# Mutating an antibody against EutN

The target is the bacterial ethanolamine utilization protein EutN. The binder is an antibody Fv, made of a heavy and a light variable domain.

Target sequence: MNSSVAIIKEIPLDGTKKGLIAVSKVDAPYGEGSDSVASIGISLSGDAKSPEWKVHIPLGNIDDVIAALQLIK

Starting design: VH: EVQLVESGAEVKKPGSSVKVSCMASGGTFRNFALSWVRQAPGQGLEWMGGIIRVLDKINYAQKFQGRVTITADASTSTVYMELSSLRSEDTAVYYCARRYDDDGNVVDIFVMNVWGQGTTVTVSS VL: QSALTQPASLSGSPGQSITISCSGSSSDVDNFIDSSWYQQHPGKAPKLIIYDDSKRPSGVSDRLSGSKSGTTASLTISGLQAEDEADYYCSSLLLNNIIVFGGGTKLTVL

Here is the predicted structure of the unmutated complex.
């Protein structure tokens, strides 16, 4: 079973002409039955479907990640 | 080209409810996020709420919390908005609106590039 | 509650440039991450003209440009034409996926 990706938001990547931060929900990221995750991808080319880097964040960790990021602001 | 087609105009009495439908026509789409936006005569745009199906999330503007219900039927690509306990100030044009991109994977509810034609709801005694 | 403030009306002459401002007026707008702009002619549904602060959908004139600095978004229309006479609404996404619109600006081309 292939994973499915819904891109929730594309955020222009500061300091680049066409780079993007892509925030997505990914279902079945590791095969059928695997729990959905959030994905934060970095695309330098502007193609959010082919990020150079991405991380998967379990949905249960999202609040803690948000809180930590707010400390950096 | 994808279009949103809303149900016809309604005339309602105060205290009743109205349910407006919004059906996507043309093309195939599998995911959707859709907003309801109303506009009273001579007034500005007012977001009422929206649904992001892939996230199983429905959010309502605080002003309408408790009176508005948004539902969807994926088999018919139709979203419904029901507004209860109608008052004369609910007289407005009710729009549905969504994002559509050719690749079909972008579900961003905030960017609304496809709008229905609007449904006029008149609340009068 | 209105979280976004726009001037109620603006006017300009054909050929001029005008800028419509949209600024936050409450603490909720500290999360004003990006902006969209909509144009509405009388009797018509709104039309998206700017998203992600500065991007134009296909078919929107390059005379329309958007920008954001801090908590203020701006829509600039250069080379004003009669067809630009319309109502303009800014919009922002707030926390918890709540969308707000500004009060709207009626643009008159004299």
């Amino acid at each position: 079973m292939n994973s499915s990706v819904a891109i929730i938001k594309e955020i222009p990547l500061d300091g680049t002409k066409k780079g993007l931060i892509a925030v997505s929900k990914v279902d079945a990221p590791y095969g059928e039955g695997s729990d959905s995750v959030a994905s934060i991808g970095i695309s330098l080319s502007g193609d959010a479907k082919s990020p150079e880097w991405k991380v998967h964040i379990p949905l249960g960790n999202i609040d803690d990640v948000i809180a930590a990021l707010q400390l950096i602001k | 080209e994808v279009q949103l087609v809303e149900s016809g105009a309604e005339v309602k009495k105060p205290g009743s409810s109205v349910k407006v439908s919004c059906m996507a026509s043309g093309g195939t789409f599998r995911n959707f996020a859709l907003s309801w936006v109303r506009q009273a005569p001579g007034q500005g745009l007012e977001w009422m709420g929206g649904i992001i199906r892939v996230l199983d999330k429905i959010n309502y503007a605080q002003k309408f919390q408790g009176r508005v219900t948004i539902t969807a039927d994926a088999s018919t690509s139709t979203v419904y908005m029901e507004l209860s306990s109608l008052r004369s100030e609910d007289t407005a044009v009710y729009y549905c609106a969504r994002r559509y991109d050719d690749d079909g994977n972008v579900v961003d509810i905030f960017v609304m590039n496809v709008w229905g034609q609007g449904t006029t709801v008149t609340v009068s005694s | 509650q209105s979280a976004l403030t726009q001037p109620a009306s603006l006017s300009g002459s054909p050929g001029q440039s005008i800028t419509i401002s949209c600024s936050g007026s409450s603490s909720d707008v500290d999360n004003f991450i990006d902006s969209s702009w909509y144009q509405q002619h009388p009797g018509k549904a709104p039309k998206l003209i700017i998203y992600d602060d500065s991007k134009r959908p296909s078919g929107v004139s390059d005379r329309l440009s958007g920008s954001k600095s801090g908590t203020t978004a701006s829509l600039t229309i250069s080379g004003l034409q009669a067809e630009d006479e319309a109502d303009y609404y800014c919009s922002s996404l707030l926390l918890n996926n709540i969308i707000v619109f500004g009060g709207g600006t009626k643009l008159t081309v004299l």

The site covers EutN strand residues from Val5 to Pro12, along with Lys25, Asp27 and the loop residue Lys49. Antibody residues carry the prefix H: for heavy or L: for light and are numbered sequentially along each chain. Residues without a prefix belong to EutN.

At the start, the third heavy-chain loop, CDR-H3, pairs its backbone with Ile7, while CDR-H2 rests on Ala6, Ile8 and Lys25. H:Asp103 forms a salt bridge with Lys49, and H:Asp108 and L:Asp34 do so with Lys9.

All structures and binding changes here come from computation, not from the lab. Each step mutates the working design, the best so far, and is compared with it.

## CDR-H3 and the Ile7 strand

Step 1 changes H:Asn105 to Ile. The asparagine shares a backbone hydrogen bond with Ile7 and lies against Lys49. The prediction is that binding goes up, and this becomes the working design.

Isoleucine keeps both contacts and adds packing against Val5 and Ile7, so a nonpolar side chain probably suits this greasy patch better than an amide. Elsewhere, H:Asp101 gains a salt bridge to Lys49, L:Asp53 meets Pro12, and L:Lys55 hydrogen-bonds to the Gly46 backbone, while H:Asp103 stops packing against Lys49.

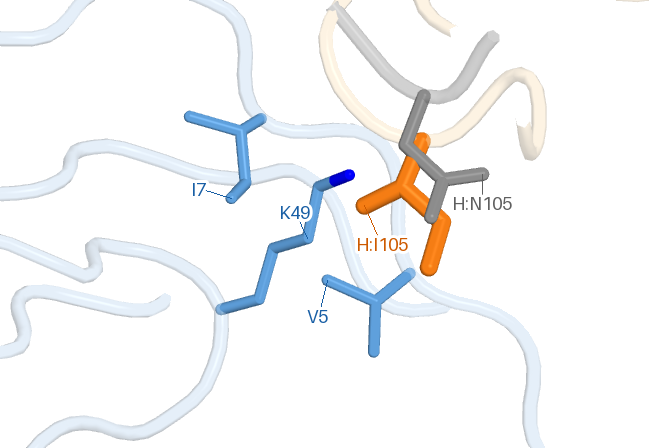
H:Asn105 to Ile beside Val5, Ile7 and Lys49, with the old side chain in gray, the new one in orange and the target's residues in blue. In every panel, a dashed line is a polar contact in that particular model; the text counts only contacts that most of the models share.

Step 2 changes H:Met112 to Leu, at a CDR-H3 position with no lasting contact with EutN. This binder is predicted to be weaker than the working design, and the mutation is dropped. Leucine makes no steady contact either, so the contacts do not explain the loss.

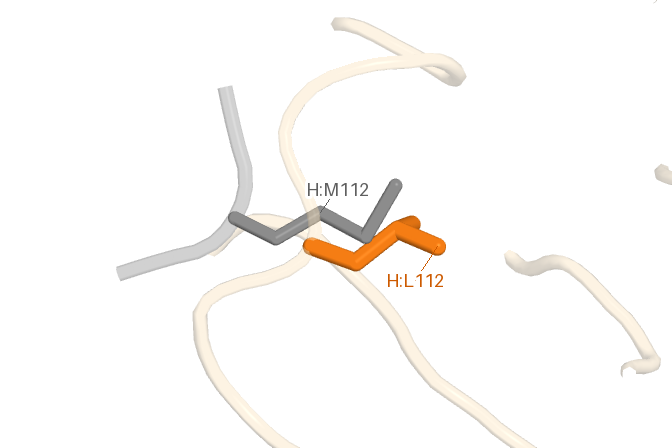
H:Met112 to Leu, with no target residue near enough to draw.

## The charges around Lys49 and Glu10

Step 3 changes H:Asp101 to Leu and L:Phe32 to Tyr. The aspartate pairs with Lys49, while the phenylalanine, in CDR-L1, has no steady target contact. The variant is modelled as a much weaker binder, and the pair is set aside.

No reliable bound structure emerges. Leucine cannot form the salt bridge, which is a plausible cause, but this step cannot separate the two mutations.

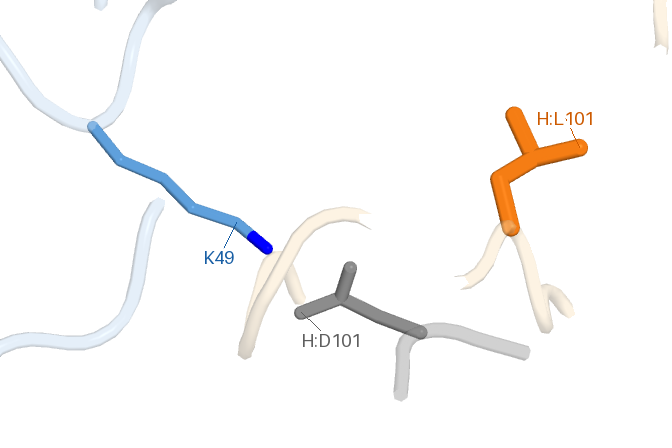
H:Asp101 to Leu near Lys49, overlaid on the working design's pose.

Step 4 changes L:Asp52 to Arg in CDR-L2, where the aspartate sits close to the like charge of Glu10. With arginine, the antibody is expected to bind far less tightly, so aspartate stays.

The complex can no longer be placed with confidence. Reversing a repulsive charge looks attractive on paper, but the long arginine may not fit here.

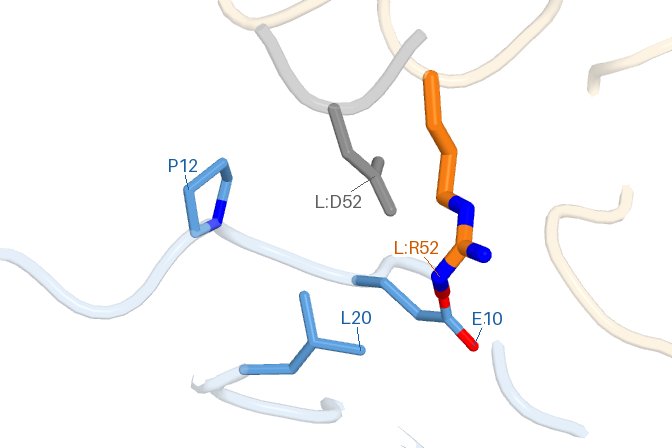
L:Asp52 to Arg near Glu10, Pro12 and Leu20.

Step 5 changes H:Asp101, a partner of Lys49, to Asn. In the model, this appears to compromise binding, and it is not kept.

Asparagine makes no steady target contact, and the bond from L:Lys55 to Gly46 also disappears. Because asparagine is about the same size as aspartate but neutral, the charge itself probably matters.

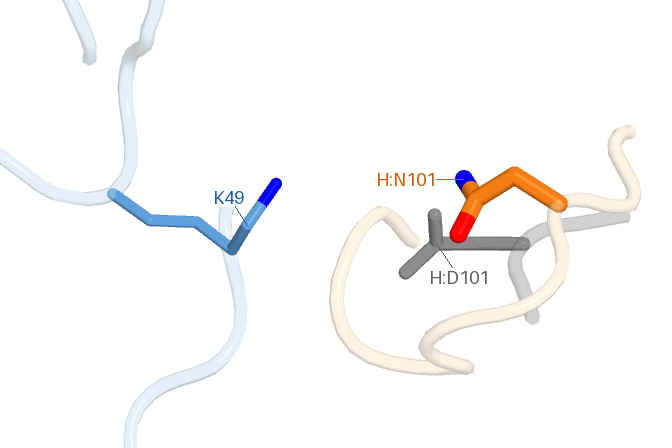
H:Asp101 to Asn near Lys49.

Step 6 changes H:Arg99 to Gly and L:Asn31 to Tyr. The arginine only grazes Glu10, and the asparagine only grazes Lys73. The computed call is that binding falls sharply, and neither mutation is kept.

The binding mode becomes uncertain, which such light contacts hardly explain. Glycine might loosen the base of CDR-H3, or tyrosine might crowd its neighbours.

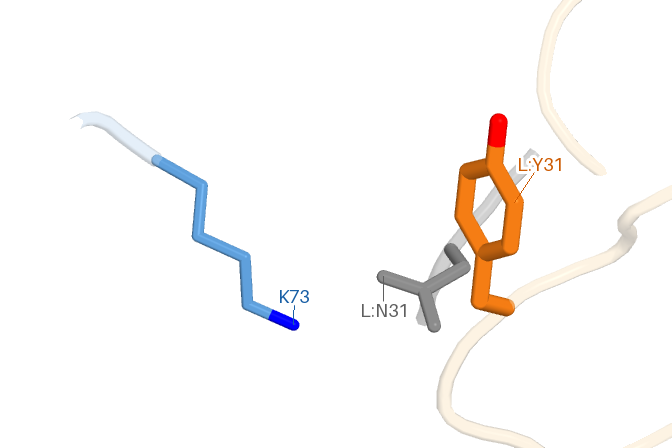
L:Asn31 to Tyr near Lys73, overlaid on the working design's pose.

Step 7 changes H:Asp101 to Trp and L:Asp53 to Trp. The first aspartate pairs with Lys49 and the second rests on Pro12. This binder is predicted to be far weaker, and the working design stands.

There is no dependable pose to inspect. Two small acids become large rings at once, so lost charge or added bulk at either position could be responsible.

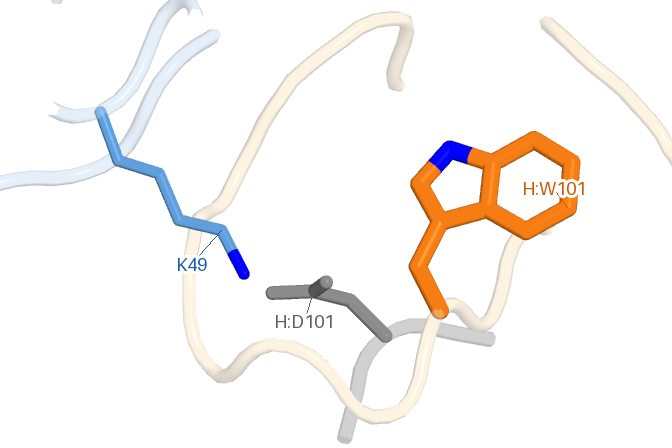
H:Asp101 to Trp near Lys49, overlaid on the working design's pose.

## Where CDR-H3 meets Val5, Ile7 and Lys49

Step 8 changes H:Ile105 to Asp. The isoleucine touches Val5, Ile7 and Lys49 and shares a backbone bond with Ile7. The aspartate variant is a weaker binder in the prediction, so isoleucine stays.

Aspartate keeps the backbone bond and forms its own salt bridge to Lys49, and H:Asp103 packs against that lysine again. However, the packing on Val5 and Ile7 is gone, as are the contacts that H:Asp101, L:Asp53 and L:Lys55 gained in step 1. The new salt bridge seems merely to replace an existing one, at the cost of hydrophobic contact.

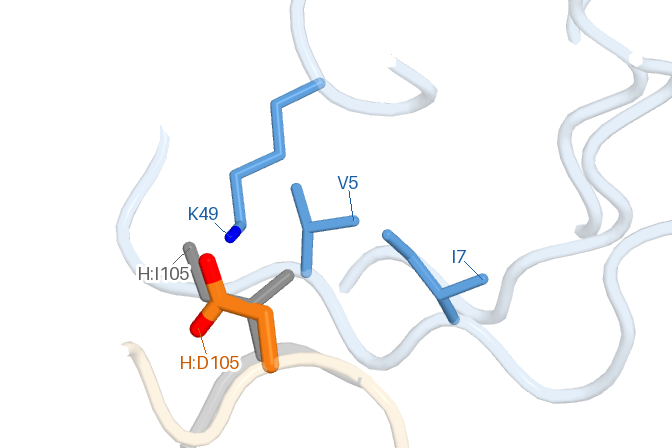
H:Ile105 to Asp beside Val5, Ile7 and Lys49.

Step 9 changes H:Asp101 to Tyr, putting a ring in place of the acid that faces Lys49. The antibody is expected to bind much less tightly, and the mutation is discarded.

No convincing complex forms in the model. The loss exceeds that with asparagine, suggesting that bulk adds to the cost of removing the charge.

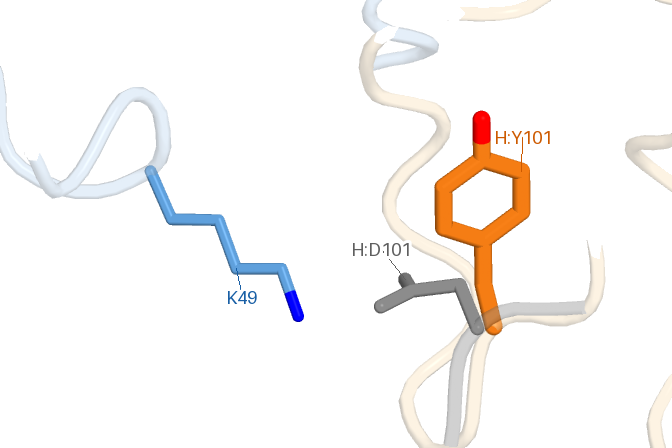
H:Asp101 to Tyr near Lys49, overlaid on the working design's pose.

Step 10 changes H:Ile105 to Val and L:Asn97 to Phe. The isoleucine lies against Val5, Ile7 and Lys49, while the asparagine, in CDR-L3, has no lasting target contact. The pair appears to cut predicted binding severely and is dropped.

The pose is too uncertain to read. Valine may cover less of the patch, or phenylalanine may disturb its loop, but neither is tested alone.

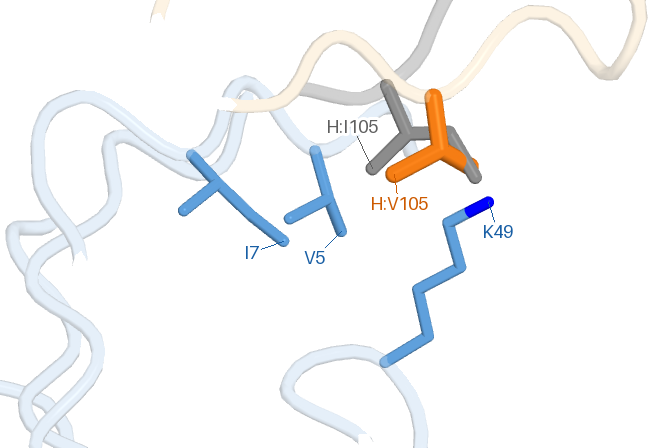
H:Ile105 to Val beside Val5, Ile7 and Lys49.

Step 11 changes H:Val107 to Met. The valine's contact is a backbone hydrogen bond with Ile7. The prediction has binding far down, so valine remains.

The antibody finds no well-defined position on EutN. Methionine could make the same backbone bond, but valine's short, branched side chain favors an extended strand and may hold the backbone ready to pair.

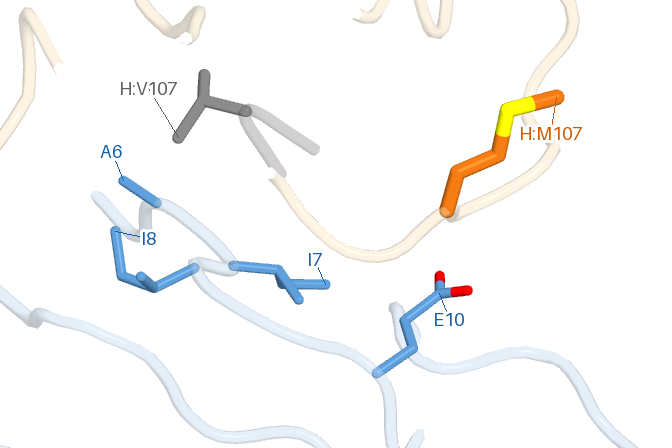
H:Val107 to Met near Ala6, Ile7, Ile8 and Glu10, overlaid on the working design's pose.

Step 12 changes H:Asp101 to Trp alone, again replacing the partner of Lys49. This binder is computed to be much weaker and is set aside.

It too lacks a trustworthy pose. This mutation is therefore enough to account for step 7, which leaves the effect of tryptophan at L:53 unknown.

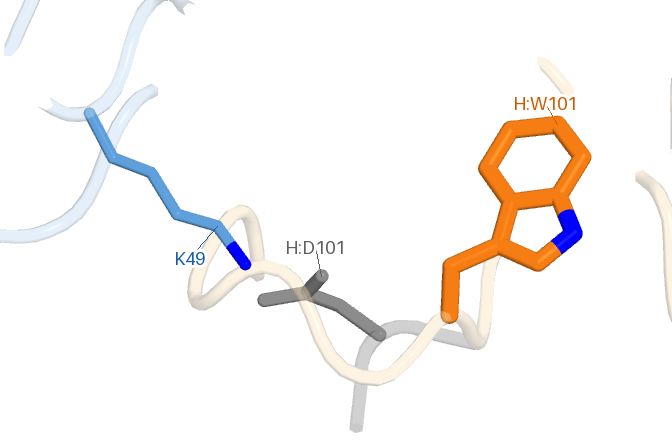
H:Asp101 to Trp near Lys49, overlaid on the working design's pose.

## Around Lys9 and the light chain

Step 13 changes H:Asp108 to Ile. The aspartate lies against Ile8 and Lys9 and forms a salt bridge with the lysine. The variant is a far weaker binder in the model, and it is not carried forward.

No reliable complex is found. Isoleucine suits the patch at Val5 and Ile7, but here it probably leaves Lys9 short of an acidic partner.

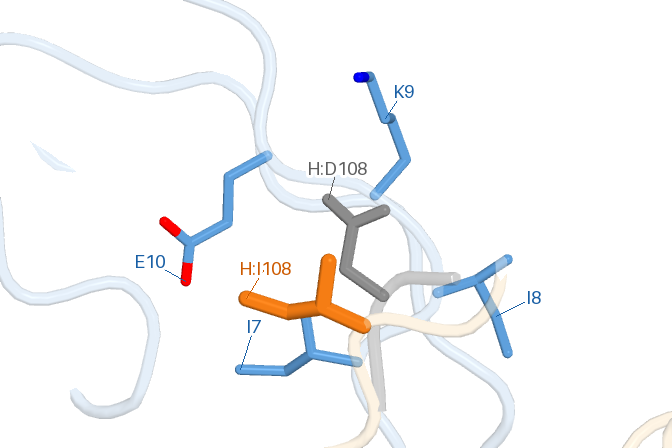
H:Asp108 to Ile beside Ile7, Ile8, Lys9 and Glu10.

Step 14 changes H:Asp108 to Glu and L:Asp52 to His. The heavy-chain aspartate touches Ile8 and pairs with Lys9, while the light-chain one sits near the like charge of Glu10. With both mutations, the antibody is expected to bind more tightly, and this becomes the working design.

Glutamate keeps the packing and the salt bridge, though its charge comes close to Glu10. Histidine hydrogen-bonds to the Glu10 backbone and packs against Glu10 and Pro12. The contacts of L:Asp53 with Pro12 and L:Lys55 with Gly46 are lost. A compact, largely neutral ring may ease repulsion without the length of arginine, but the gain belongs to the pair.

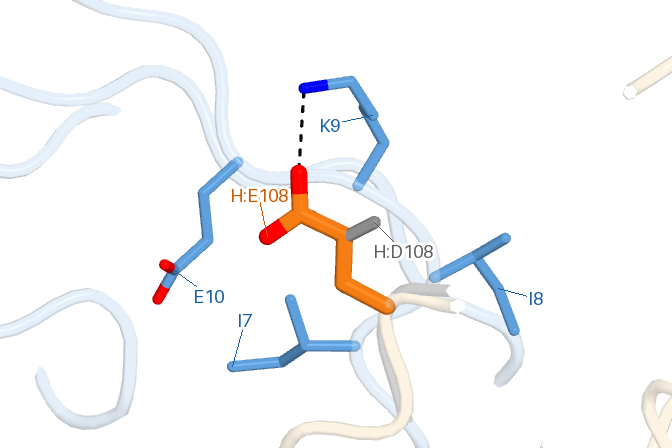
H:Asp108 to Glu beside Ile7, Ile8, Lys9 and Glu10.

Step 15 changes H:Glu108 to Lys. The glutamate touches Ile8, pairs with Lys9 and lies near Glu10. Modelled binding appears to suffer badly, so glutamate stays.

The bound arrangement is no longer dependable. Any attraction to Glu10 is probably outweighed by trading the Lys9 salt bridge for repulsion.

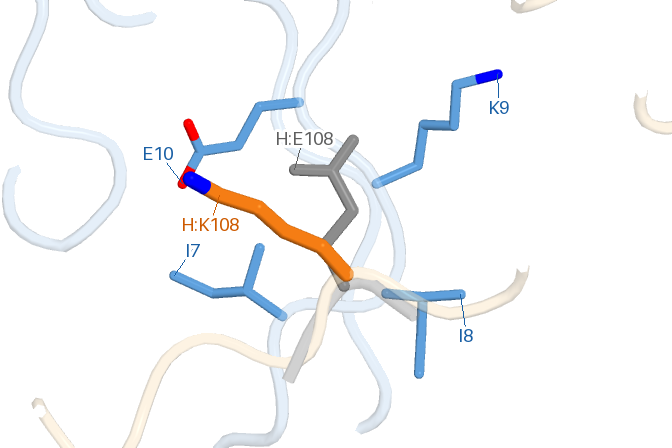
H:Glu108 to Lys beside Ile7, Ile8, Lys9 and Glu10.

Step 16 changes L:Phe32 to Tyr by itself, at a position without steady target contact. The computed call is that binding goes up, and the mutation joins the working design.

Tyrosine makes no lasting contact either, so the reason is unclear. The result points toward leucine at H:101 as the problem in step 3, although the surrounding design has changed since then.

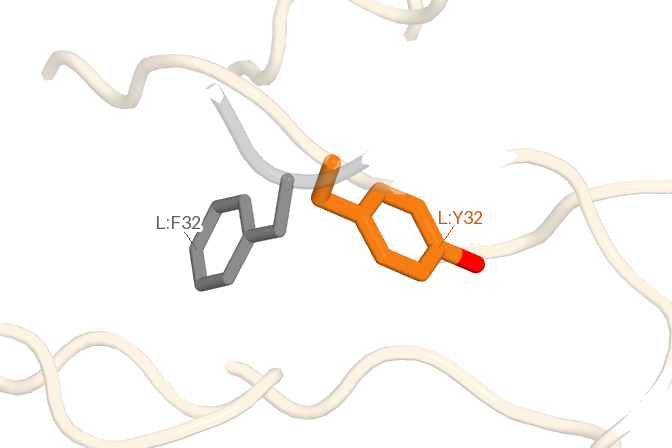
L:Phe32 to Tyr, with no target residue near enough to draw.

## What EutN asks of a binder

The best design carries H:Asn105 to Ile, H:Asp108 to Glu, L:Asp52 to His and L:Phe32 to Tyr. It is predicted to bind far better than the starting antibody, with a confidently modelled interface.

Final design: VH: EVQLVESGAEVKKPGSSVKVSCMASGGTFRNFALSWVRQAPGQGLEWMGGIIRVLDKINYAQKFQGRVTITADASTSTVYMELSSLRSEDTAVYYCARRYDDDGIVVEIFVMNVWGQGTTVTVSS VL: QSALTQPASLSGSPGQSITISCSGSSSDVDNYIDSSWYQQHPGKAPKLIIYHDSKRPSGVSDRLSGSKSGTTASLTISGLQAEDEADYYCSSLLLNNIIVFGGGTKLTVL

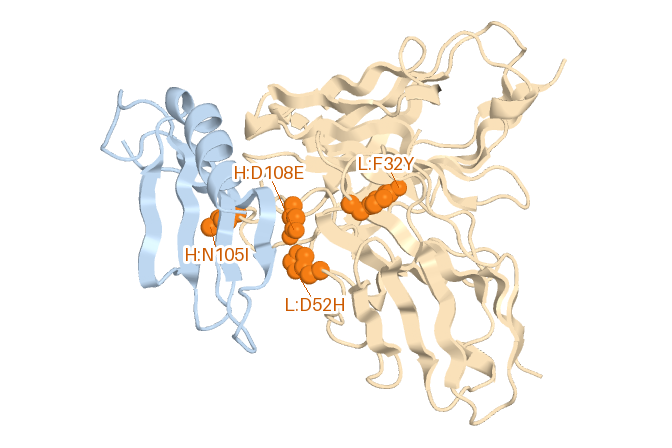
The whole final complex, with EutN in pale blue, the antibody in pale orange and the side chains that differ from the start as orange spheres.

The predictions favor a CDR-H3 that pairs its backbone with Ile7 through H:105 and H:107. Isoleucine at H:105 covers Val5 and Ile7, and valine is preferred to methionine at H:107. H:Val54, H:Leu55 and H:Val106 supply further nonpolar packing, though they are never varied.

Around this core, the predictions favor acids facing the lysines. H:Asp101 and H:Asp103 meet Lys49, while H:Glu108 and L:Asp34 meet Lys9. Glu10 pairs with H:Arg99 in the final model, and histidine at L:52 fits against Glu10 and Pro12, with support only in combination with H:Glu108. Tyrosine is favored at L:32.

The changes to avoid, by these predictions, are neutral or bulky residues at H:101, a hydrophobic or positive residue at H:108, an acid at H:105 and arginine at L:52. Positions without steady target contact also need care, since small changes at H:112 and L:32 move predicted binding in opposite directions.